Target, a bacterial peptidoglycan-associated protein: MTTTSEKDRLAREQALIDESARQEKFRREEEGRLAGVSERTGADTRISQRAFMSEDVYFSYDSAALSSNAQDALRRKAEWMQNHPNVSVIIEGHCDERGTNAYNMALGDRRAESAKAFLVNLGIPRSRMTTISYGEESPAVPSHNESAWARNRRAHFVTE

Starting antibody Fv: VH: QVQLQQSGGGLVQPGGSMKIFCAASGFTFSDAGMDWVRQSPEKGLEWVAEIEIKGVKYETYYAESVKGRFTITRDDSKSRMSLQMNSLRAEDTGIYYCSGGESVIEYWGQGTTVTVSS VL: DIQLTQTPLSLPVSLGDQASISCRSSQSLNPRVAIGRFHWYLQKPGQSPKLLIYKASFRASGVPDRFSGSGSGTDFTLKISSVEAEDLGVYFCSQYNKHTTFGGGTKLEIK

A model of the two together, with the target as the first chain:
């Protein structure tokens, strides 16, 4: 018989599994797109650049704190940027639709700034990173449910 | 309460040297890039120097007008920053602000007056 | 270096008026970079500058909502919807490109 504490733990685990599956599907689709671009250009650097841009950094509801998964993604971002010293990036903060536009503009900014601060501490100069916020206005998935909202709570990286 | 408390300054002759200081409290100093900004009636607010955090090896940058004459340093263990000013000129006269932040210049000290005059 | 040109240099107003201050950058950065690196400061009489608006449109902590910022590219605007006596001082724009540059300032004066 499952206790209330055990039910809560299993529910949290299922939510993490569901989010991980959605992220993996997105990564597979982006990998296919990047493979197509590489064949046209033949440049290993360009394949790597599109893979870099395709990996978003995700956040929990109403939070700009960096989970261990978010930190791992940012360590991969830092490594790529250290190997490509002439590339600068724009870090775009995003939120799901819940809350006011003004609130979510501020939250998106805090998310982008959290990502930037982590990268600066890993050795990436501030001059190579510009943060902006889109708040809730540019969803990755426009649906109105938790699976979409989880994918919208993100910091997205674009090369300049 | 964030505070940048400045000290030093005063009158110095052209060609002389001076060191000014900034002590920080109320925020994580080691996470903030730090700057000196000066103000004069002739030029308004003028950026002078920047020192970055340990993660980027404390890189320093200087305005062209002060390169080779000024040296910015920081001591994260004491939450302090300083500016060594050598070969001072009349045009270096102004109020010097300690400033900084994690992303934007957000924190400002009270200002330290430096007067370069014979 | 970037040059930032503010207009007007002096802005006399009556209490309750709307005020508008402009800042133009000499260089065209990537539009998103330009916004993300553009800020406004207020220096009240006898005080140090204080951050007012960052990244073109975000109000710093404690800044009343009568202050708003906008702009893109090379042109940025600060607006005060209803000027109060405490708003008096000198407004500076700034933009970061390799290092921080400040505008020449706009003095807001109450008639």

The site spans a helical face from Met105 to Asn121, the turn leading to Arg126 and Ser127, and strands carrying Ile90, Glu92 and Thr130 to Ser133. Binder residues are prefixed H: (heavy) or L: (light), target residues have no prefix, and numbering is sequential along each chain.

Every structure and binding outcome here comes from computation, not measurement. Each variant is compared with the parent, the best design so far, which begins as the starting Fv.

## Variant 1

Q: What does H:E52Q do in CDR-H2?

A: It is predicted to diminish binding sharply. H:Glu52 packs against Arg126 and forms a salt bridge with it, whereas the variant cannot be placed reliably. Glutamine is similar in size but neutral, so the charge probably matters.

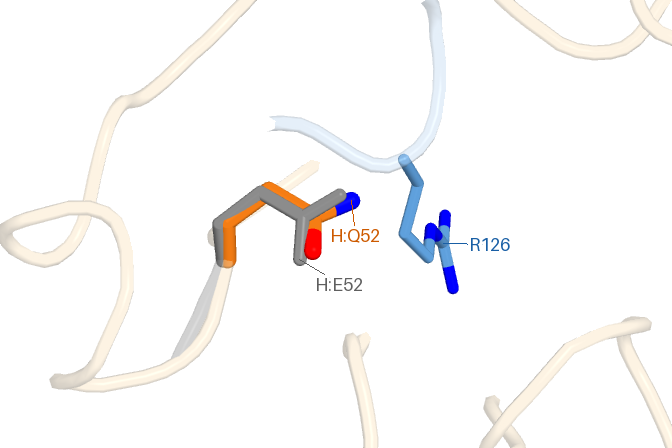
H:E52Q beside Arg126, with the old side chain in gray, the new one in orange and target residues in blue. In every panel, a dashed line is a polar contact in that particular model; the discussion ignores those that don't recur across predictions.

## Variant 2

Q: How does L:R32S fare in CDR-L1?

A: The substitution is predicted to diminish binding greatly. L:Arg32 lies against Ile90 and Ile132, pairs with Glu92 and hydrogen-bonds to Tyr134. The variant's position is uncertain, but serine presumably lacks both the reach and the charge for these jobs.

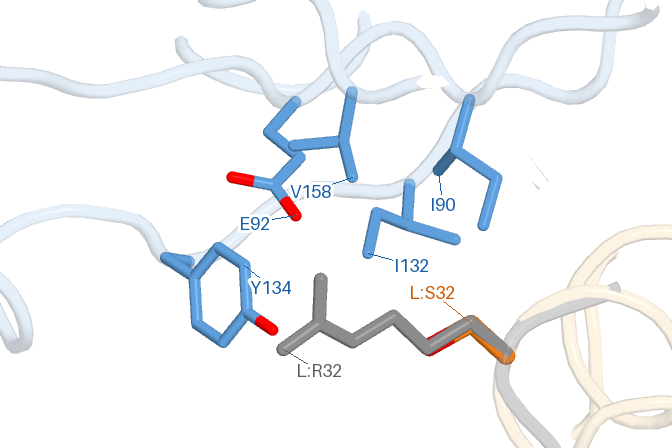
L:R32S with Ile90, Glu92, Ile132 and Tyr134.

## Variant 3

Q: What follows from H:V56L in CDR-H2?

A: It is predicted to boost binding. H:Val56 rests only on Gly123, while leucine also reaches Val120, Ile124 and Pro125. One extra carbon apparently covers more of this nonpolar turn. This variant becomes the parent.

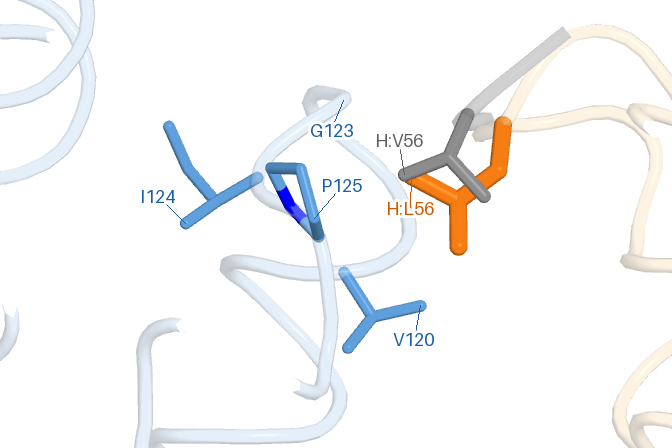
H:V56L with Val120, Gly123, Ile124 and Pro125.

## Variant 4

Q: What happens with H:I53W, in the same loop?

A: This change is predicted to diminish binding severely. H:Ile53 sits against Val120, and with tryptophan no dependable complex emerges. The large, rigid ring may not fit where isoleucine does.

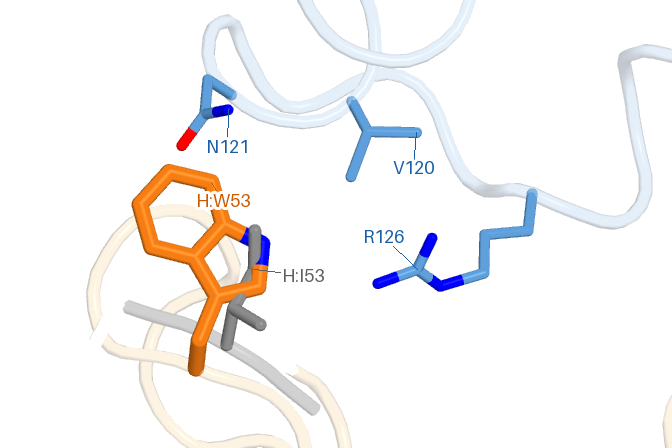
H:I53W near Val120, Asn121 and Arg126.

## Variant 5

Q: What is the effect of H:E102R/L:F58T/L:Y96H?

A: Together they are predicted to diminish binding steeply. In the parent, the H:Glu102 backbone in CDR-H3 hydrogen-bonds to Arg126, L:Phe58 in CDR-L2 covers Met105 and Asp109, and L:Tyr96 in CDR-L3 meets Ser127. The variant has no reliable placement. Lost aromatic surface or added positive charge near Arg126 could be responsible, but these cannot be separated.

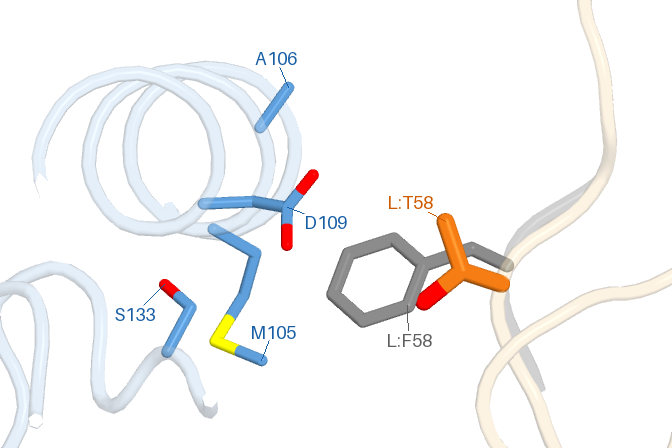
L:F58T with Met105, Ala106, Asp109 and Ser133.

## Variant 6

Q: How does H:E52D compare with the parent?

A: It is predicted to diminish binding by a wide margin. Aspartate keeps the salt bridge to Arg126 but loses glutamate's packing against it. Charge alone seems insufficient, with the extra methylene probably helping to seat the pair.

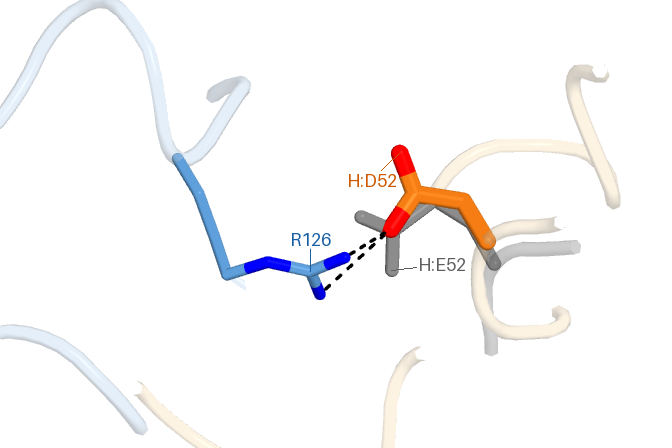
H:E52D beside Arg126.

## Variant 7

Q: What comes of H:S103P/L:Y54W/L:K55R?

A: The set is predicted to diminish binding drastically. H:Ser103 in CDR-H3 hydrogen-bonds to Glu113, and framework L:Tyr54 grazes Asp109. L:Lys55 in CDR-L2 bridges Asp109 and Glu113 and hydrogen-bonds to Thr131. The variant's arrangement is unresolved. Proline removes a hydroxyl and the other two add bulk, so any could disturb this polar network.

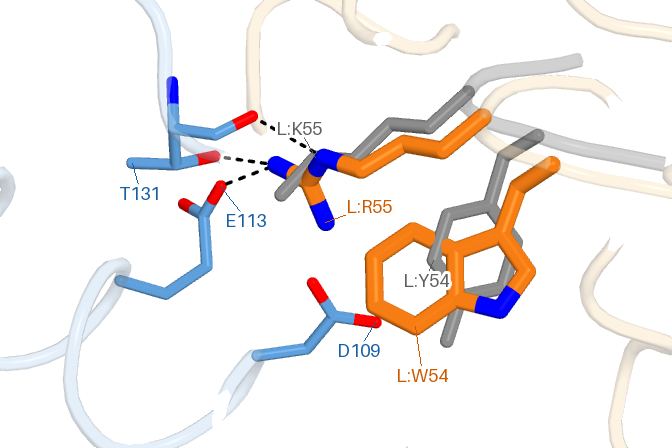
L:K55R and L:Y54W with Asp109, Glu113 and Thr131.

## Variant 8

Q: What does H:G33Y do in CDR-H1?

A: Tyrosine is predicted to boost binding. H:Gly33 hardly reaches Arg126, whereas the new ring packs against it. Aromatic rings suit arginine's flat, charged end, which may explain the gain. The substitution joins H:V56L in the parent.

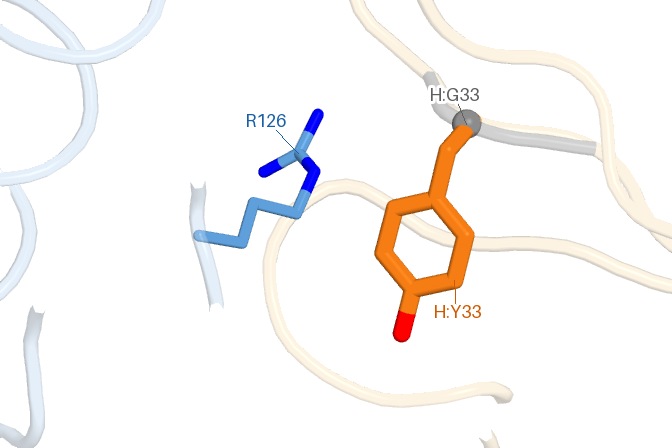
H:G33Y beside Arg126.

## Variant 9

Q: How does H:G55E/H:L56W/L:G36S fare?

A: The combination is predicted to diminish binding greatly. H:Gly55 skims Val120, Asn121 and Gly123, H:Leu56 covers the adjoining turn, and L:Gly36 in CDR-L1 brushes Thr130 and Thr131. No trustworthy complex is obtained. Crowding at the turn is plausible, though no substitution is isolated.

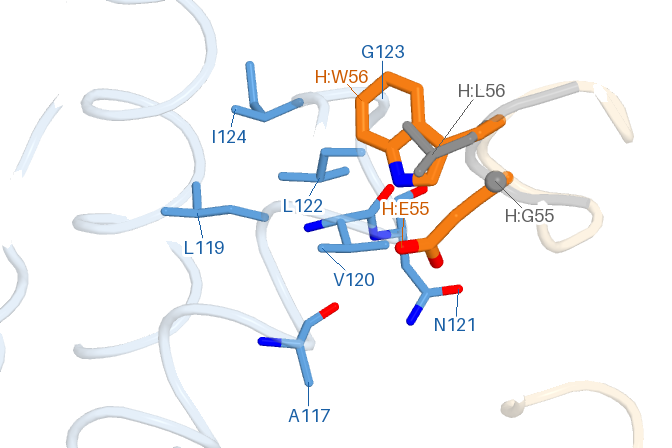
H:L56W and H:G55E near Val120, Asn121, Gly123 and Ile124.

## Variant 10

Q: What follows from H:G55A/L:L29R/L:R32K?

A: These are predicted to boost binding. H:Ala55 turns glycine's glancing approach into packing against Asn121. L:Lys32 keeps arginine's contacts with Ile90, Ile132, Glu92 and Tyr134, as befits another long, positive side chain. Position L:29 in CDR-L1 has no persistent contact before or after. The added methyl may help, but the credit belongs to the set, and all three enter the parent.

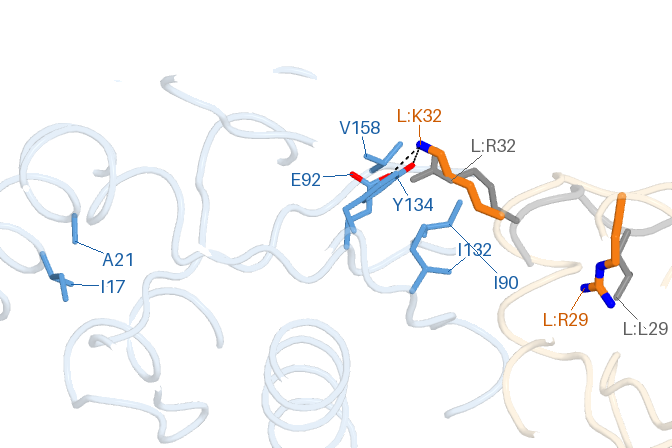
L:R32K and L:L29R, with target residues including Ile90, Glu92, Ile132 and Tyr134.

## Variant 11

Q: What happens with L:R37S in CDR-L1?

A: Predicted binding stays about level. L:Arg37 hydrogen-bonds to Thr130 and the Ser127 backbone, while serine makes no lasting contact. L:Arg29 gains a salt bridge to Glu160, which may compensate. The parent is retained.

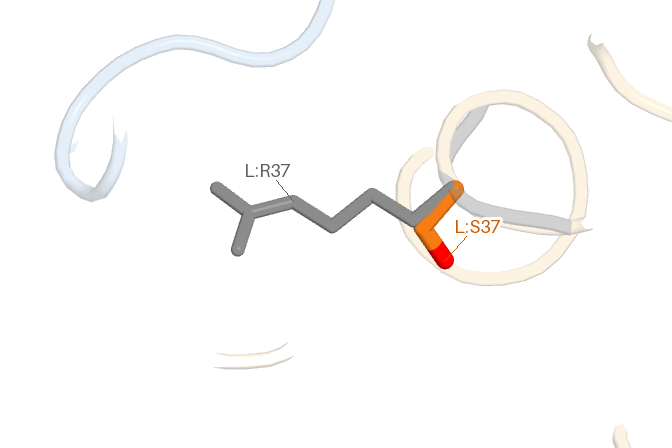
Close-up of L:R37S.

## Variant 12

Q: What is the effect of H:E102L?

A: It is predicted to leave binding essentially unchanged. Leucine keeps glutamate's hydrogen bond to Arg126, which is made through the binder's backbone and so needs no acidic side chain. The parent keeps H:Glu102.

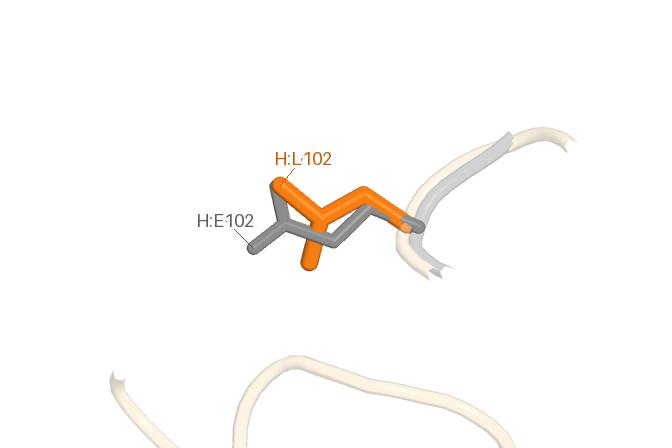
Close-up of H:E102L.

## Variant 13

Q: How does L:R37K compare with the parent?

A: Little change in binding is predicted. In place of arginine's bonds to Ser127 and Thr130, lysine hydrogen-bonds to the Met129 backbone and leans on Thr130, but comes close to the like-charged Lys116. These effects may cancel, or the position may simply contribute little. L:Arg37 stays.

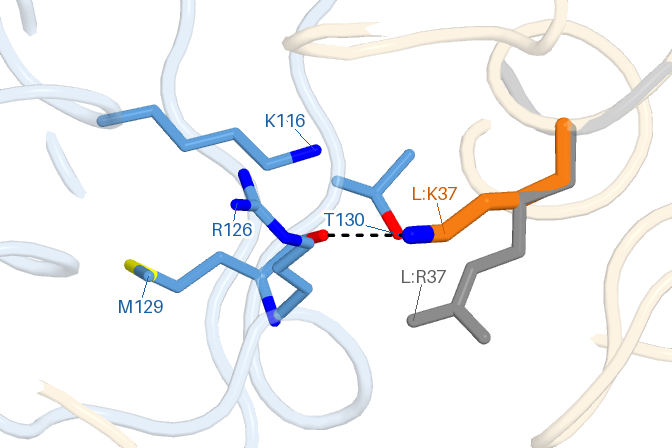
L:R37K with Lys116, Arg126, Met129 and Thr130.

## Variant 14

Q: What comes of H:E52H/H:I53T/L:R37M?

A: The trio is predicted to diminish binding sharply. H:His52 loses hold of Arg126, H:Thr53 leaves Val120, and L:Met37 trades hydrogen bonds for packing on Thr130. Arg126 gains a salt bridge from H:Glu50 and swaps its backbone partner from H:Glu102 to H:Ser103, while L:Arg29 pairs with Glu160. Since L:37 tolerates other changes, the heavy-chain losses are the likelier cause.

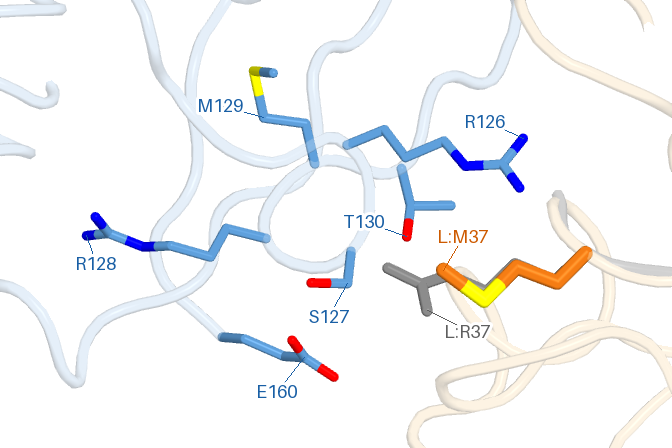
L:R37M near Ser127, Met129 and Thr130.

## Variant 15

Q: What does H:Y33K/H:I53L/L:G36P do?

A: It is predicted to diminish binding severely. H:Lys33 still lies against Arg126 and H:Leu53 against Val120, while L:Pro36 now presses on Thr130 and Ile132. However, L:Val33 loses Thr130, and L:Arg37 and L:Tyr96 both lose Ser127. Proline may reshape CDR-L1, and lysine may repel Arg126, but neither explanation is tested alone.

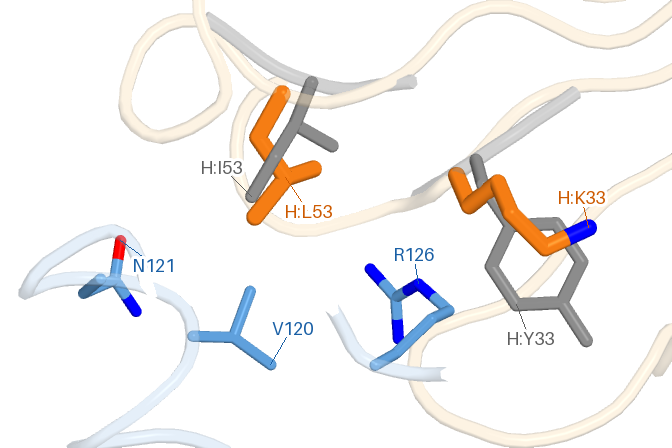
H:I53L and H:Y33K with Val120, Asn121 and Arg126.

## Variant 16

Q: How does L:Y96F fare?

A: Binding is predicted to remain much the same. Phenylalanine meets Ser127 as tyrosine does, suggesting that the hydroxyl is dispensable. The parent keeps L:Tyr96.

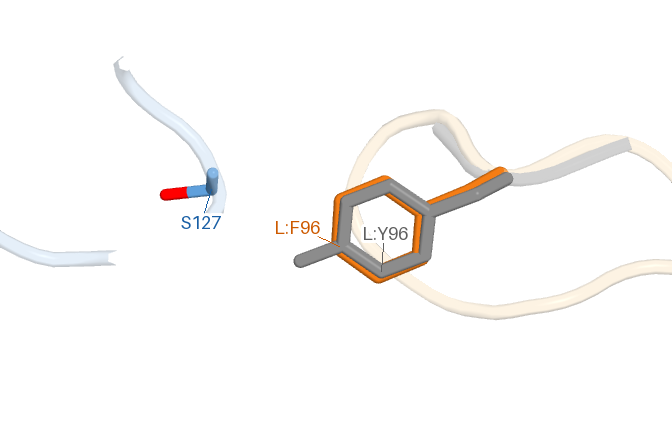
L:Y96F beside Ser127.

## Variant 17

Q: What follows from H:E52A/H:A55R/H:S103A?

A: They are predicted to diminish binding. H:Ala52 gives up Arg126, H:Ala103 loses the hydrogen bond to Glu113, and H:Leu56 slips off Val120. Meanwhile, H:Arg55 packs against Asn121 and Leu122 and hydrogen-bonds to the Asn121 backbone. Arg126 gains a salt bridge from H:Glu50 and hydrogen bonds with H:Tyr33 and H:Gly101. These additions may explain why the drop is milder than in other variants lacking H:Glu52.

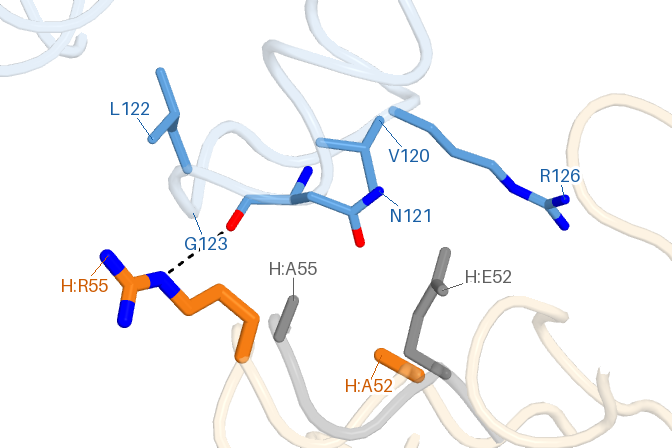
H:A55R and H:E52A with Asn121, Leu122 and Arg126.

## What the target wants

The best design is variant 10, carrying H:G33Y/H:G55A/H:V56L/L:L29R/L:R32K. It has a confidently modelled interface and is predicted to bind far better than the starting Fv.

Final design: VH: QVQLQQSGGGLVQPGGSMKIFCAASGFTFSDAYMDWVRQSPEKGLEWVAEIEIKALKYETYYAESVKGRFTITRDDSKSRMSLQMNSLRAEDTGIYYCSGGESVIEYWGQGTTVTVSS VL: DIQLTQTPLSLPVSLGDQASISCRSSQSRNPKVAIGRFHWYLQKPGQSPKLLIYKASFRASGVPDRFSGSGSGTDFTLKISSVEAEDLGVYFCSQYNKHTTFGGGTKLEIK

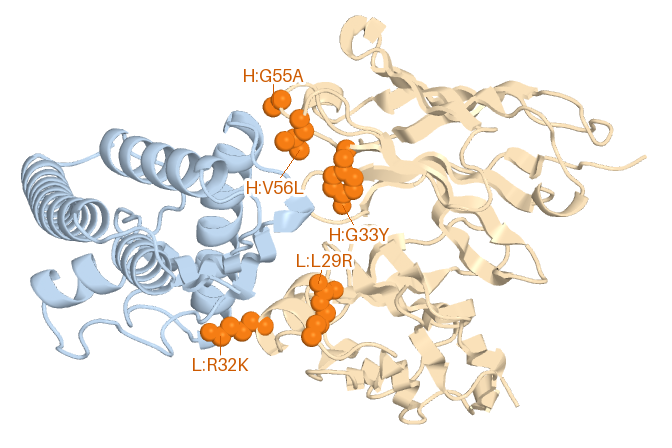
The final complex, with the target pale blue, the binder pale orange and side chains that differ from the start as orange spheres.

Around Arg126, the predictions favor glutamate at H:52, supplying both charge and reach, and a tyrosine ring at H:33. From Val120 to Pro125, they favor moderate nonpolar side chains: isoleucine at H:53 and leucine at H:56, with alanine at H:55 supported as part of a set.

On the strands, they favor a long, positive side chain at L:32, lying across Ile90 and Ile132 and pairing with Glu92. The best design also keeps L:Lys55 and H:Ser103 at the helix's acidic patch and L:Phe58 over Met105, though these are changed only in groups. There is more freedom at L:37 and H:102, and either tyrosine or phenylalanine serves at L:96.

The predictions argue against neutralizing or shortening H:Glu52, truncating L:32 to serine, and putting tryptophan at H:53. Tryptophan at H:56, lysine at H:33 and proline at H:103 or L:36 also warrant caution, although the evidence against them comes only from combined substitutions.